An aspartate sits on a helix of the target, a membrane protein from Clostridium, where it can take hydrogen bonds from a binder's backbone and side chains alike. Around it lie glutamates, a histidine and a leucine, and the site extends to another helix and the end of the target chain.

Target sequence: MNQDEFLKILEKGLQGFSTDEKREILYDYEEHFCLGKENGKTTNEIIEELGNPLDIAKHYKSNRIAAINENPKNNYRENANSQNLNNNYIMI

Starting design, a 65-residue minibinder: QSLTARVRRQFDEYLRSSGSLEEAIERFRRYSREVVARGKRQGIPAAARLVELLFERYVREARAA

The two are predicted to dock like this:
Amino acid sequence: MNQDEFLKILEKGLQGFSTDEKREILYDYEEHFCLGKENGKTTNEIIEELGNPLDIAKHYKSNRIAAINENPKNNYRENANSQNLNNNYIMI
Amino acid sequence: QSLTARVRRQFDEYLRSSGSLEEAIERFRRYSREVVARGKRQGIPAAARLVELLFERYVREARAA
Repeated sequence: MNQDEFLKILEKGLQGFSTDEKREILYDYEEHFCLGKENGKTTNEIIEELGNPLDIAKHYKSNRIAAINENPKNNYRENANSQNLNNNYIMI
Repeated sequence: QSLTARVRRQFDEYLRSSGSLEEAIERFRRYSREVVARGKRQGIPAAARLVELLFERYVREARAA
């Protein structure tokens, strides 16, 4: 498996995420490959470090669902300007 | 905003607000350790590893400048 195949599998595992959310997540993994290669690691070594891309996608989906469930505020109030998909799945 | 961008922004802030490069690096080390610990607790160890790599790269760049 090469880097492009890894990222395509990860992207497919992120169904339900917006285009912007996918881009942000995939960017972080592209940087991971770049940084790993700067440190002298092969693509295979980096992929071994990262693990299975479908498992990675499952973690993002689980964290997204948990974040949604944490804030079950009043269902009768909708924020008309609520376009912000909160990226709570990796919180700082 | 991506995790990479958030980490970069935080280091830039420490560089601006600290009295020395070494103070900025120490603040950034503490922040990075906290984010690494969060990534591990959230079950995304790849994110934690990414932050470790970003720390090393950004600190190396800052010391070389």

Every structure and every effect on binding here is computed, not measured.

In the starting model, the binder's first residues and helix 1 meet the target's E24, Y27 and that aspartate, D28. Binder helix 3 lies along target E31, H32 and L35, while helix 2 and the following loop reach target H59, Y60, N63 and the tail ending in I92. Each round makes one edit to the current lead, initially the starting design.

Round 1. What does L to Q at position 53, in the binder's helix 3, do?

Prediction: The edit underperforms the current lead in silico and is dropped. Leucine rests against target H32 and L35, whereas glutamine keeps only L35. A polar amide probably covers this patch less well than a branched hydrocarbon.

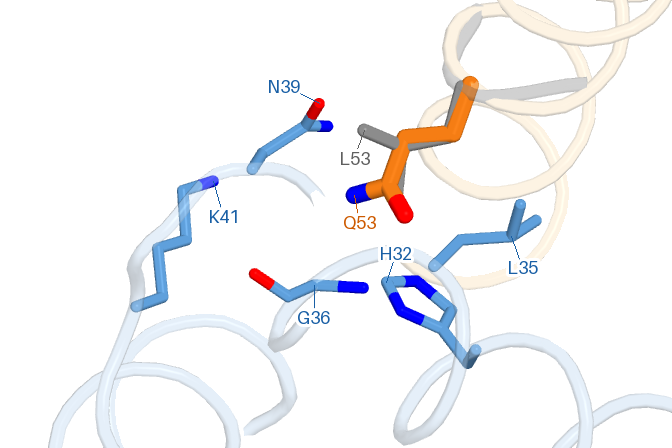
L to Q at position 53 near target H32 and L35, with the old side chain gray, the new one orange and target residues blue. Dashes in these pictures mark polar contacts in a single prediction; the text counts only contacts that most of the models share.

Round 2. How does Q to I at position 1, the binder's first residue, fare?

Prediction: It underperforms in silico, so glutamine stays. Both residues make a backbone hydrogen bond to target E24, and the contacts do not explain the difference.

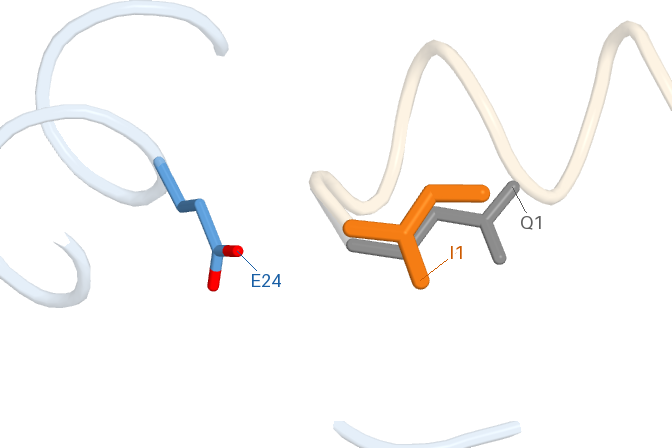
Q to I at position 1, beside target E24.

Round 3. What follows from T to K at position 4, early in helix 1?

Prediction: This variant underperforms in silico by a wide margin and is discarded. Threonine lies against target Y27 and E31 and hydrogen-bonds to D28 through both backbone and side chain. With lysine, the binder cannot be placed reliably. A positive charge might seem suited to this acidic surface, but the short hydroxyl's fit to D28 appears to matter more.

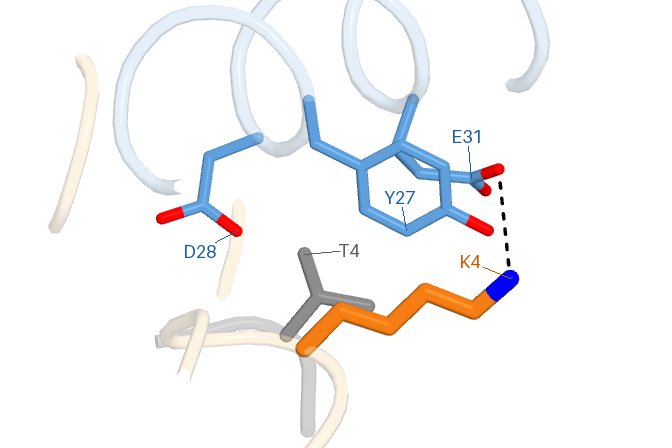
T to K at position 4, with target Y27, D28 and E31.

Round 4. Helix 2 receives V to D at position 35. What is the result?

Prediction: In silico, aspartate underperforms, and valine is retained. Valine sits against target I92, which aspartate only grazes. A carboxylate is likely a poor neighbor for that hydrophobic side chain.

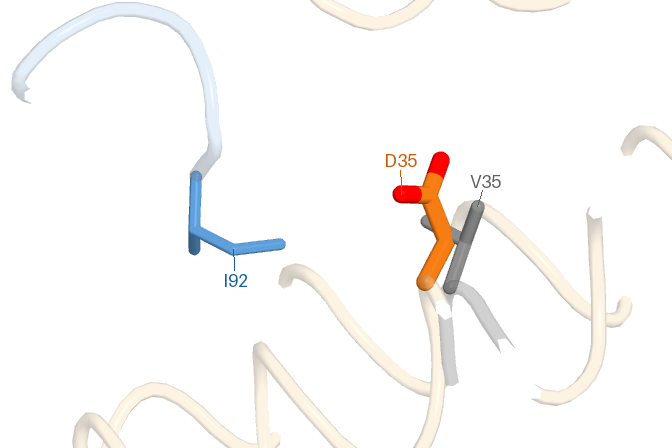
V to D at position 35, beside target I92.

Round 5. How does R to K at position 6, in helix 1, compare?

Prediction: The edit roughly ties with the current lead in silico and is not adopted. Arginine hydrogen-bonds to the backbone of target I90, while lysine leans on I92 instead. That particular bond seems replaceable, at least when the side chain remains long and positive.

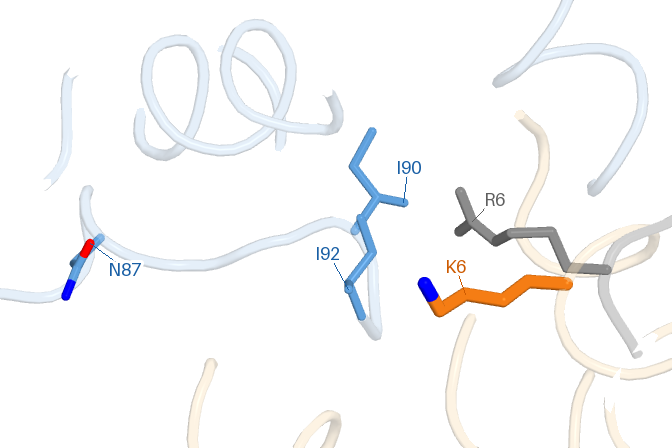
R to K at position 6, with target N87, I90 and I92.

Round 6. What about R to F at position 6?

Prediction: Phenylalanine underperforms in silico and is set aside. The ring touches target N87 and I92 but gives up the bond to I90. Binder V35 and R38 also lose contact with target I92, and binder I44 with target Y60. Accommodating the rigid ring may disturb packing well beyond its own position.

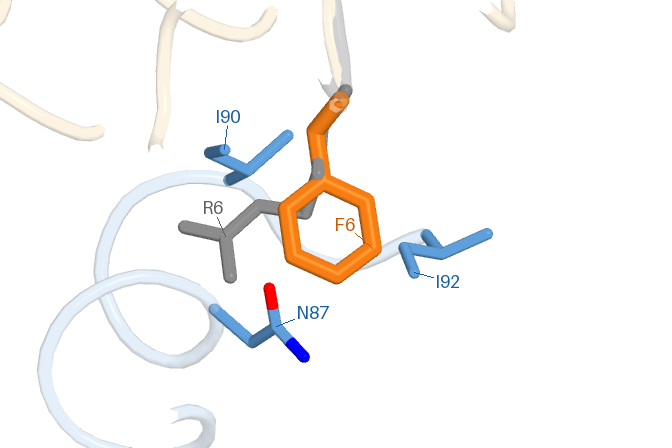
R to F at position 6, with target N87, I90 and I92.

Round 7. What happens with L to N at position 50, in the binder's helix 3?

Prediction: The design heavily underperforms in silico, and leucine remains. That leucine nestles among target D28, E31 and H32, while the asparagine variant yields no dependable bound arrangement. Even charged residues offer carbon surfaces, and a larger nonpolar side chain presumably covers them better than a short amide.

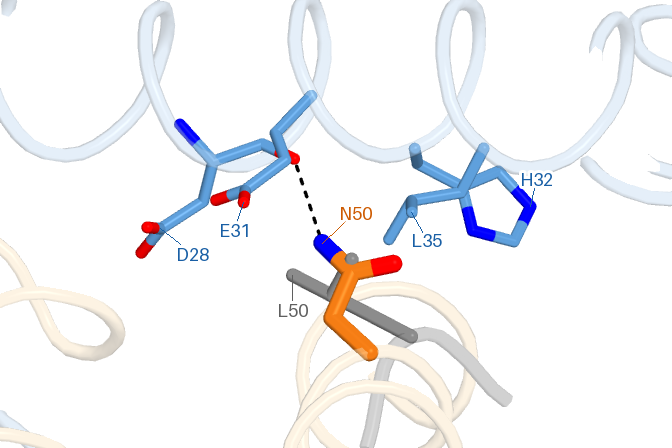
L to N at position 50, with target D28, E31, H32 and L35.

Round 8. The loop between helices 2 and 3 receives I to L at position 44. How does it fare?

Prediction: It outperforms in silico and becomes the current lead. Isoleucine contacts target Y60, whereas leucine also reaches H59 and M91. Nearby, binder A46 shifts from target Y29 to target L50, and binder R49 loses its salt bridge to target E49. The two side chains have the same size, so moving the branch away from the backbone plausibly gives a better fit.

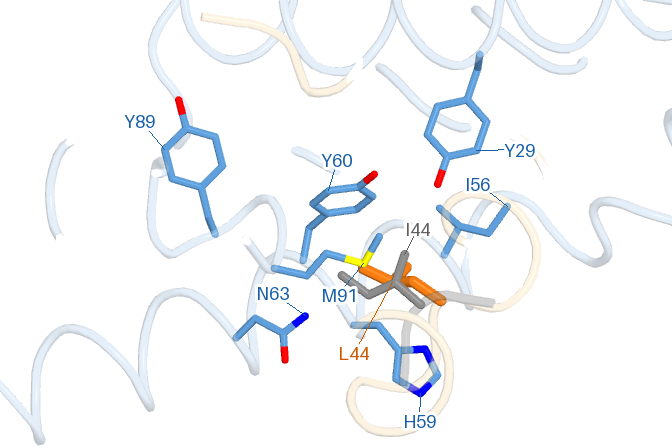
I to L at position 44, with target H59, Y60 and M91.

Round 9. With binder L44 in place, what does R to M at position 6 do?

Prediction: Methionine underperforms in silico, so arginine is kept. In the current lead, arginine lies against target I90 and I92 and hydrogen-bonds to the I92 backbone. Methionine retains only the I92 packing. Binder L3 loses target I92, although binder Q42 gains target I90 and binder A46 regains target Y29. Length and flexibility without the charged tip appear insufficient.

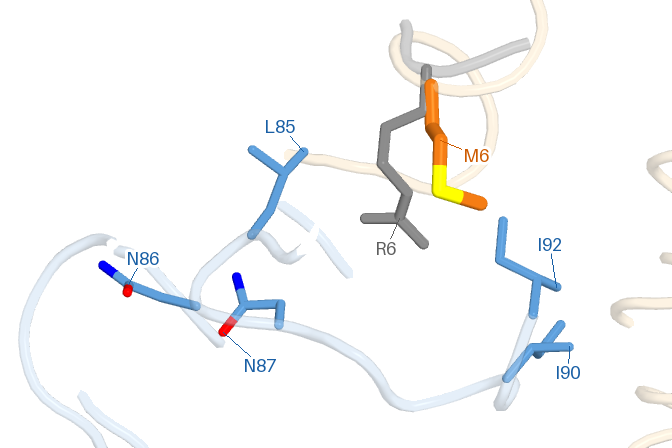
R to M at position 6, with target I90 and I92.

Round 10. What comes of S to T at position 2, just before helix 1?

Prediction: The edit underperforms sharply in silico and is rejected. Serine touches target E24, but with threonine the binder's placement becomes uncertain. Serine often caps the start of a helix, and there may be no room here for even an extra methyl group.

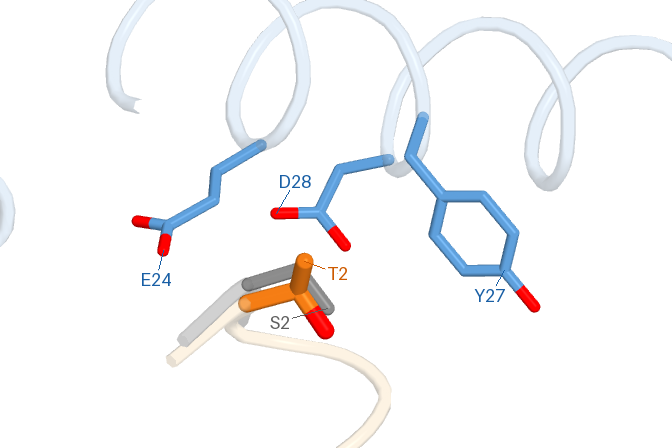
S to T at position 2, with target E24, Y27 and D28.

Round 11. How does helix 3 respond to A to D at position 47?

Prediction: In silico this design greatly underperforms, leaving alanine in place. Alanine contacts target M91. Aspartate instead hydrogen-bonds to target Y29, and binder Q42 stops packing against target N63. The new bond probably cannot repay the cost of drawing a charge out of water and losing that packing.

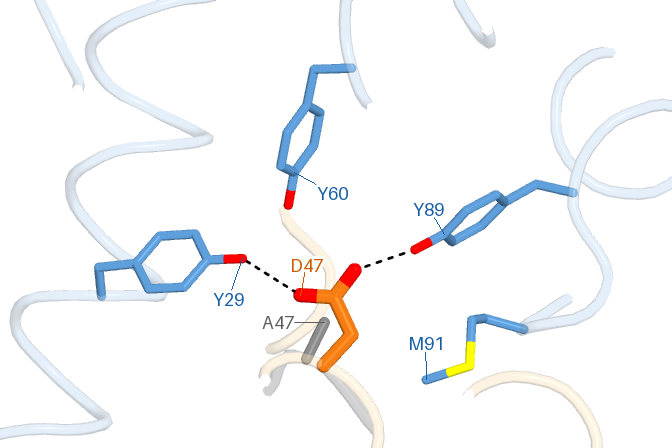
A to D at position 47, with target Y29, Y60 and M91.

Round 12. And its neighbor, with A to F at position 46?

Prediction: Phenylalanine underperforms by a large margin in silico and is not kept. Alanine makes a backbone hydrogen bond to target H32 and touches target L50. The ring keeps the latter contact and adds target Y29, but the bond disappears. Binder R6, Q42 and L44 also lose their packing with target I92, N63 and Y60, respectively, suggesting that the bulk wedges the surfaces apart.

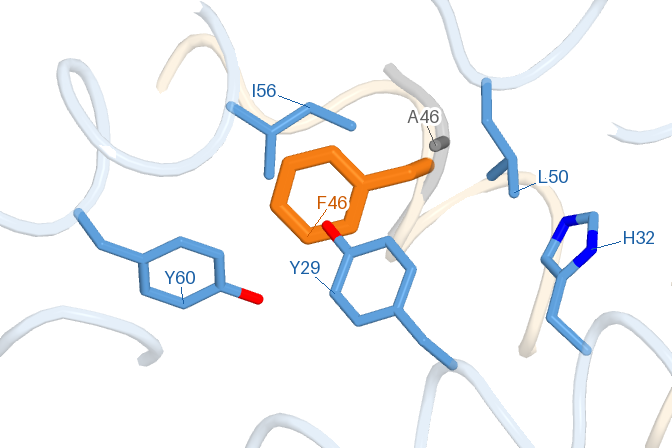
A to F at position 46, with target Y29, H32 and L50.

Round 13. What is the effect of S to R at position 2?

Prediction: Arginine strongly underperforms in silico, and serine stays. Where serine meets target E24, the variant gives no trustworthy picture of the complex, despite offering an opposite charge. Taken with threonine, this points to a need for serine's small size or particular geometry.

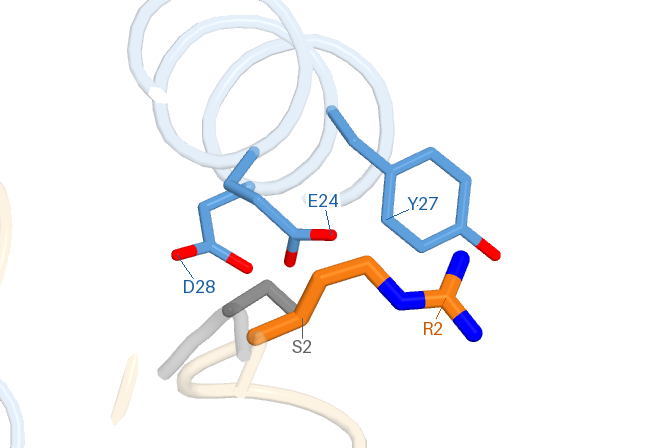
S to R at position 2, with target E24, Y27 and D28.

Round 14. How does L to H at position 53 compare with the current lead?

Prediction: It underperforms severely in silico and is dropped. Leucine presses against target L35, while histidine only brushes L35 and N39. Binder R49 moves away from target H32 and the like-charged K41 and bonds to the backbone of target E49, and binder R6 loses its packing with target I92. As with glutamine, a more polar residue seems a poor substitute beside target L35.

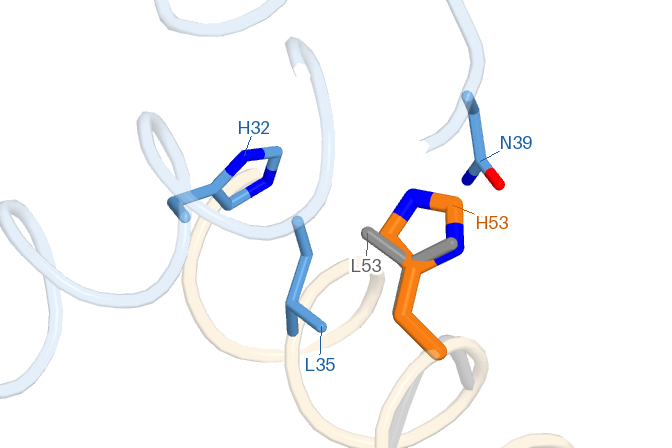
L to H at position 53, with target H32, L35 and N39.

Round 15. The end of helix 2 receives Q to L at position 42. What results?

Prediction: Leucine outperforms in silico, joining L44 in the current lead. Glutamine lies against target N63 and M91. Leucine gives up M91 but keeps N63 and adds a backbone hydrogen bond to it. Binder L44 gains packing with target I92 as binder R6 loses it. Since leucine's side chain cannot hydrogen-bond, the benefit may come from how it seats the helix end and adjoining loop.

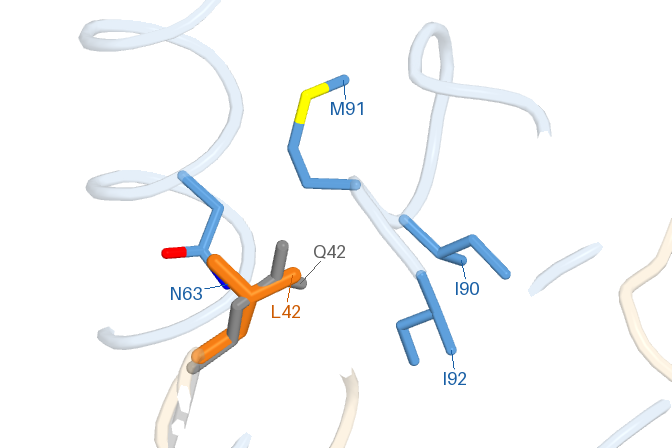
Q to L at position 42, with target N63, M91 and I92.

Round 16. With binder L42 and L44 present, what does R to Q at position 6 do?

Prediction: The variant underperforms in silico, so arginine remains. Arginine now only skims target I90 and I92, and glutamine settles against target N88. These contacts explain little, though the results at this position together suggest that positive charge helps.

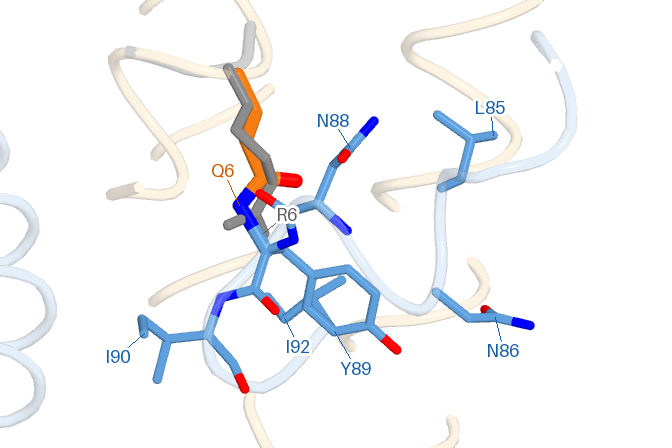
R to Q at position 6, with target N88, I90 and I92.

Round 17. What follows from L to G at position 42?

Prediction: Glycine underperforms by far in silico, and leucine is retained. The backbone hydrogen bond to target N63 survives, but the packing against it is gone, while binder R6 picks up target N87. The bond alone is apparently not enough, and glycine's flexibility may also loosen the helix end.

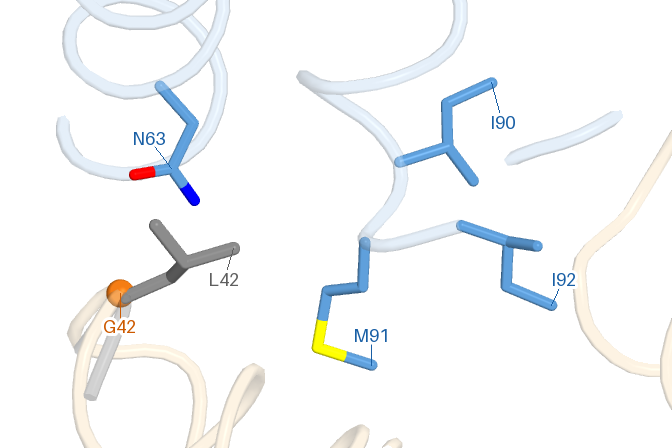
L to G at position 42, with target N63, M91 and I92.

The best design carries I to L at position 44 and Q to L at position 42. It far outperforms the starting design in silico, and its interface is predicted with confidence.

Final sequence: QSLTARVRRQFDEYLRSSGSLEEAIERFRRYSREVVARGKRLGLPAAARLVELLFERYVREARAA

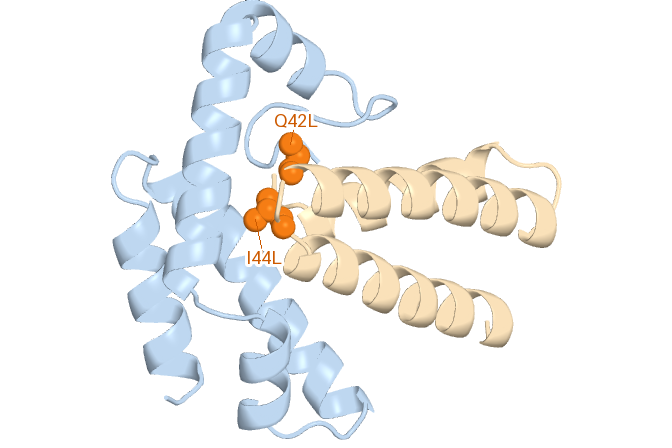
The final complex, with the target pale blue, the binder pale orange and the edited side chains at positions 42 and 44 as orange spheres.

Against the target's E24, Y27 and D28, the predictions favor small hydroxyl residues on the binder: serine at position 2, and threonine at position 4 to bond with D28. Along target H32 and L35 they favor leucines at binder positions 50 and 53. Binder L54 also contacts target L35, and binder R57 forms salt bridges with target E31 and E38, though neither position is tested. Near target H59, Y60, N63 and the tail, they favor leucines at binder positions 42 and 44, valine at 35, and arginine or lysine at 6.

The predictions disfavor polar replacements at binder positions 35, 50 and 53, a bulky ring at 46, an acid at 47 and glycine at 42. They also disfavor isoleucine at 1, even the slightly larger threonine at 2, and long positive side chains at 2 or 4, however acidic the facing surface is.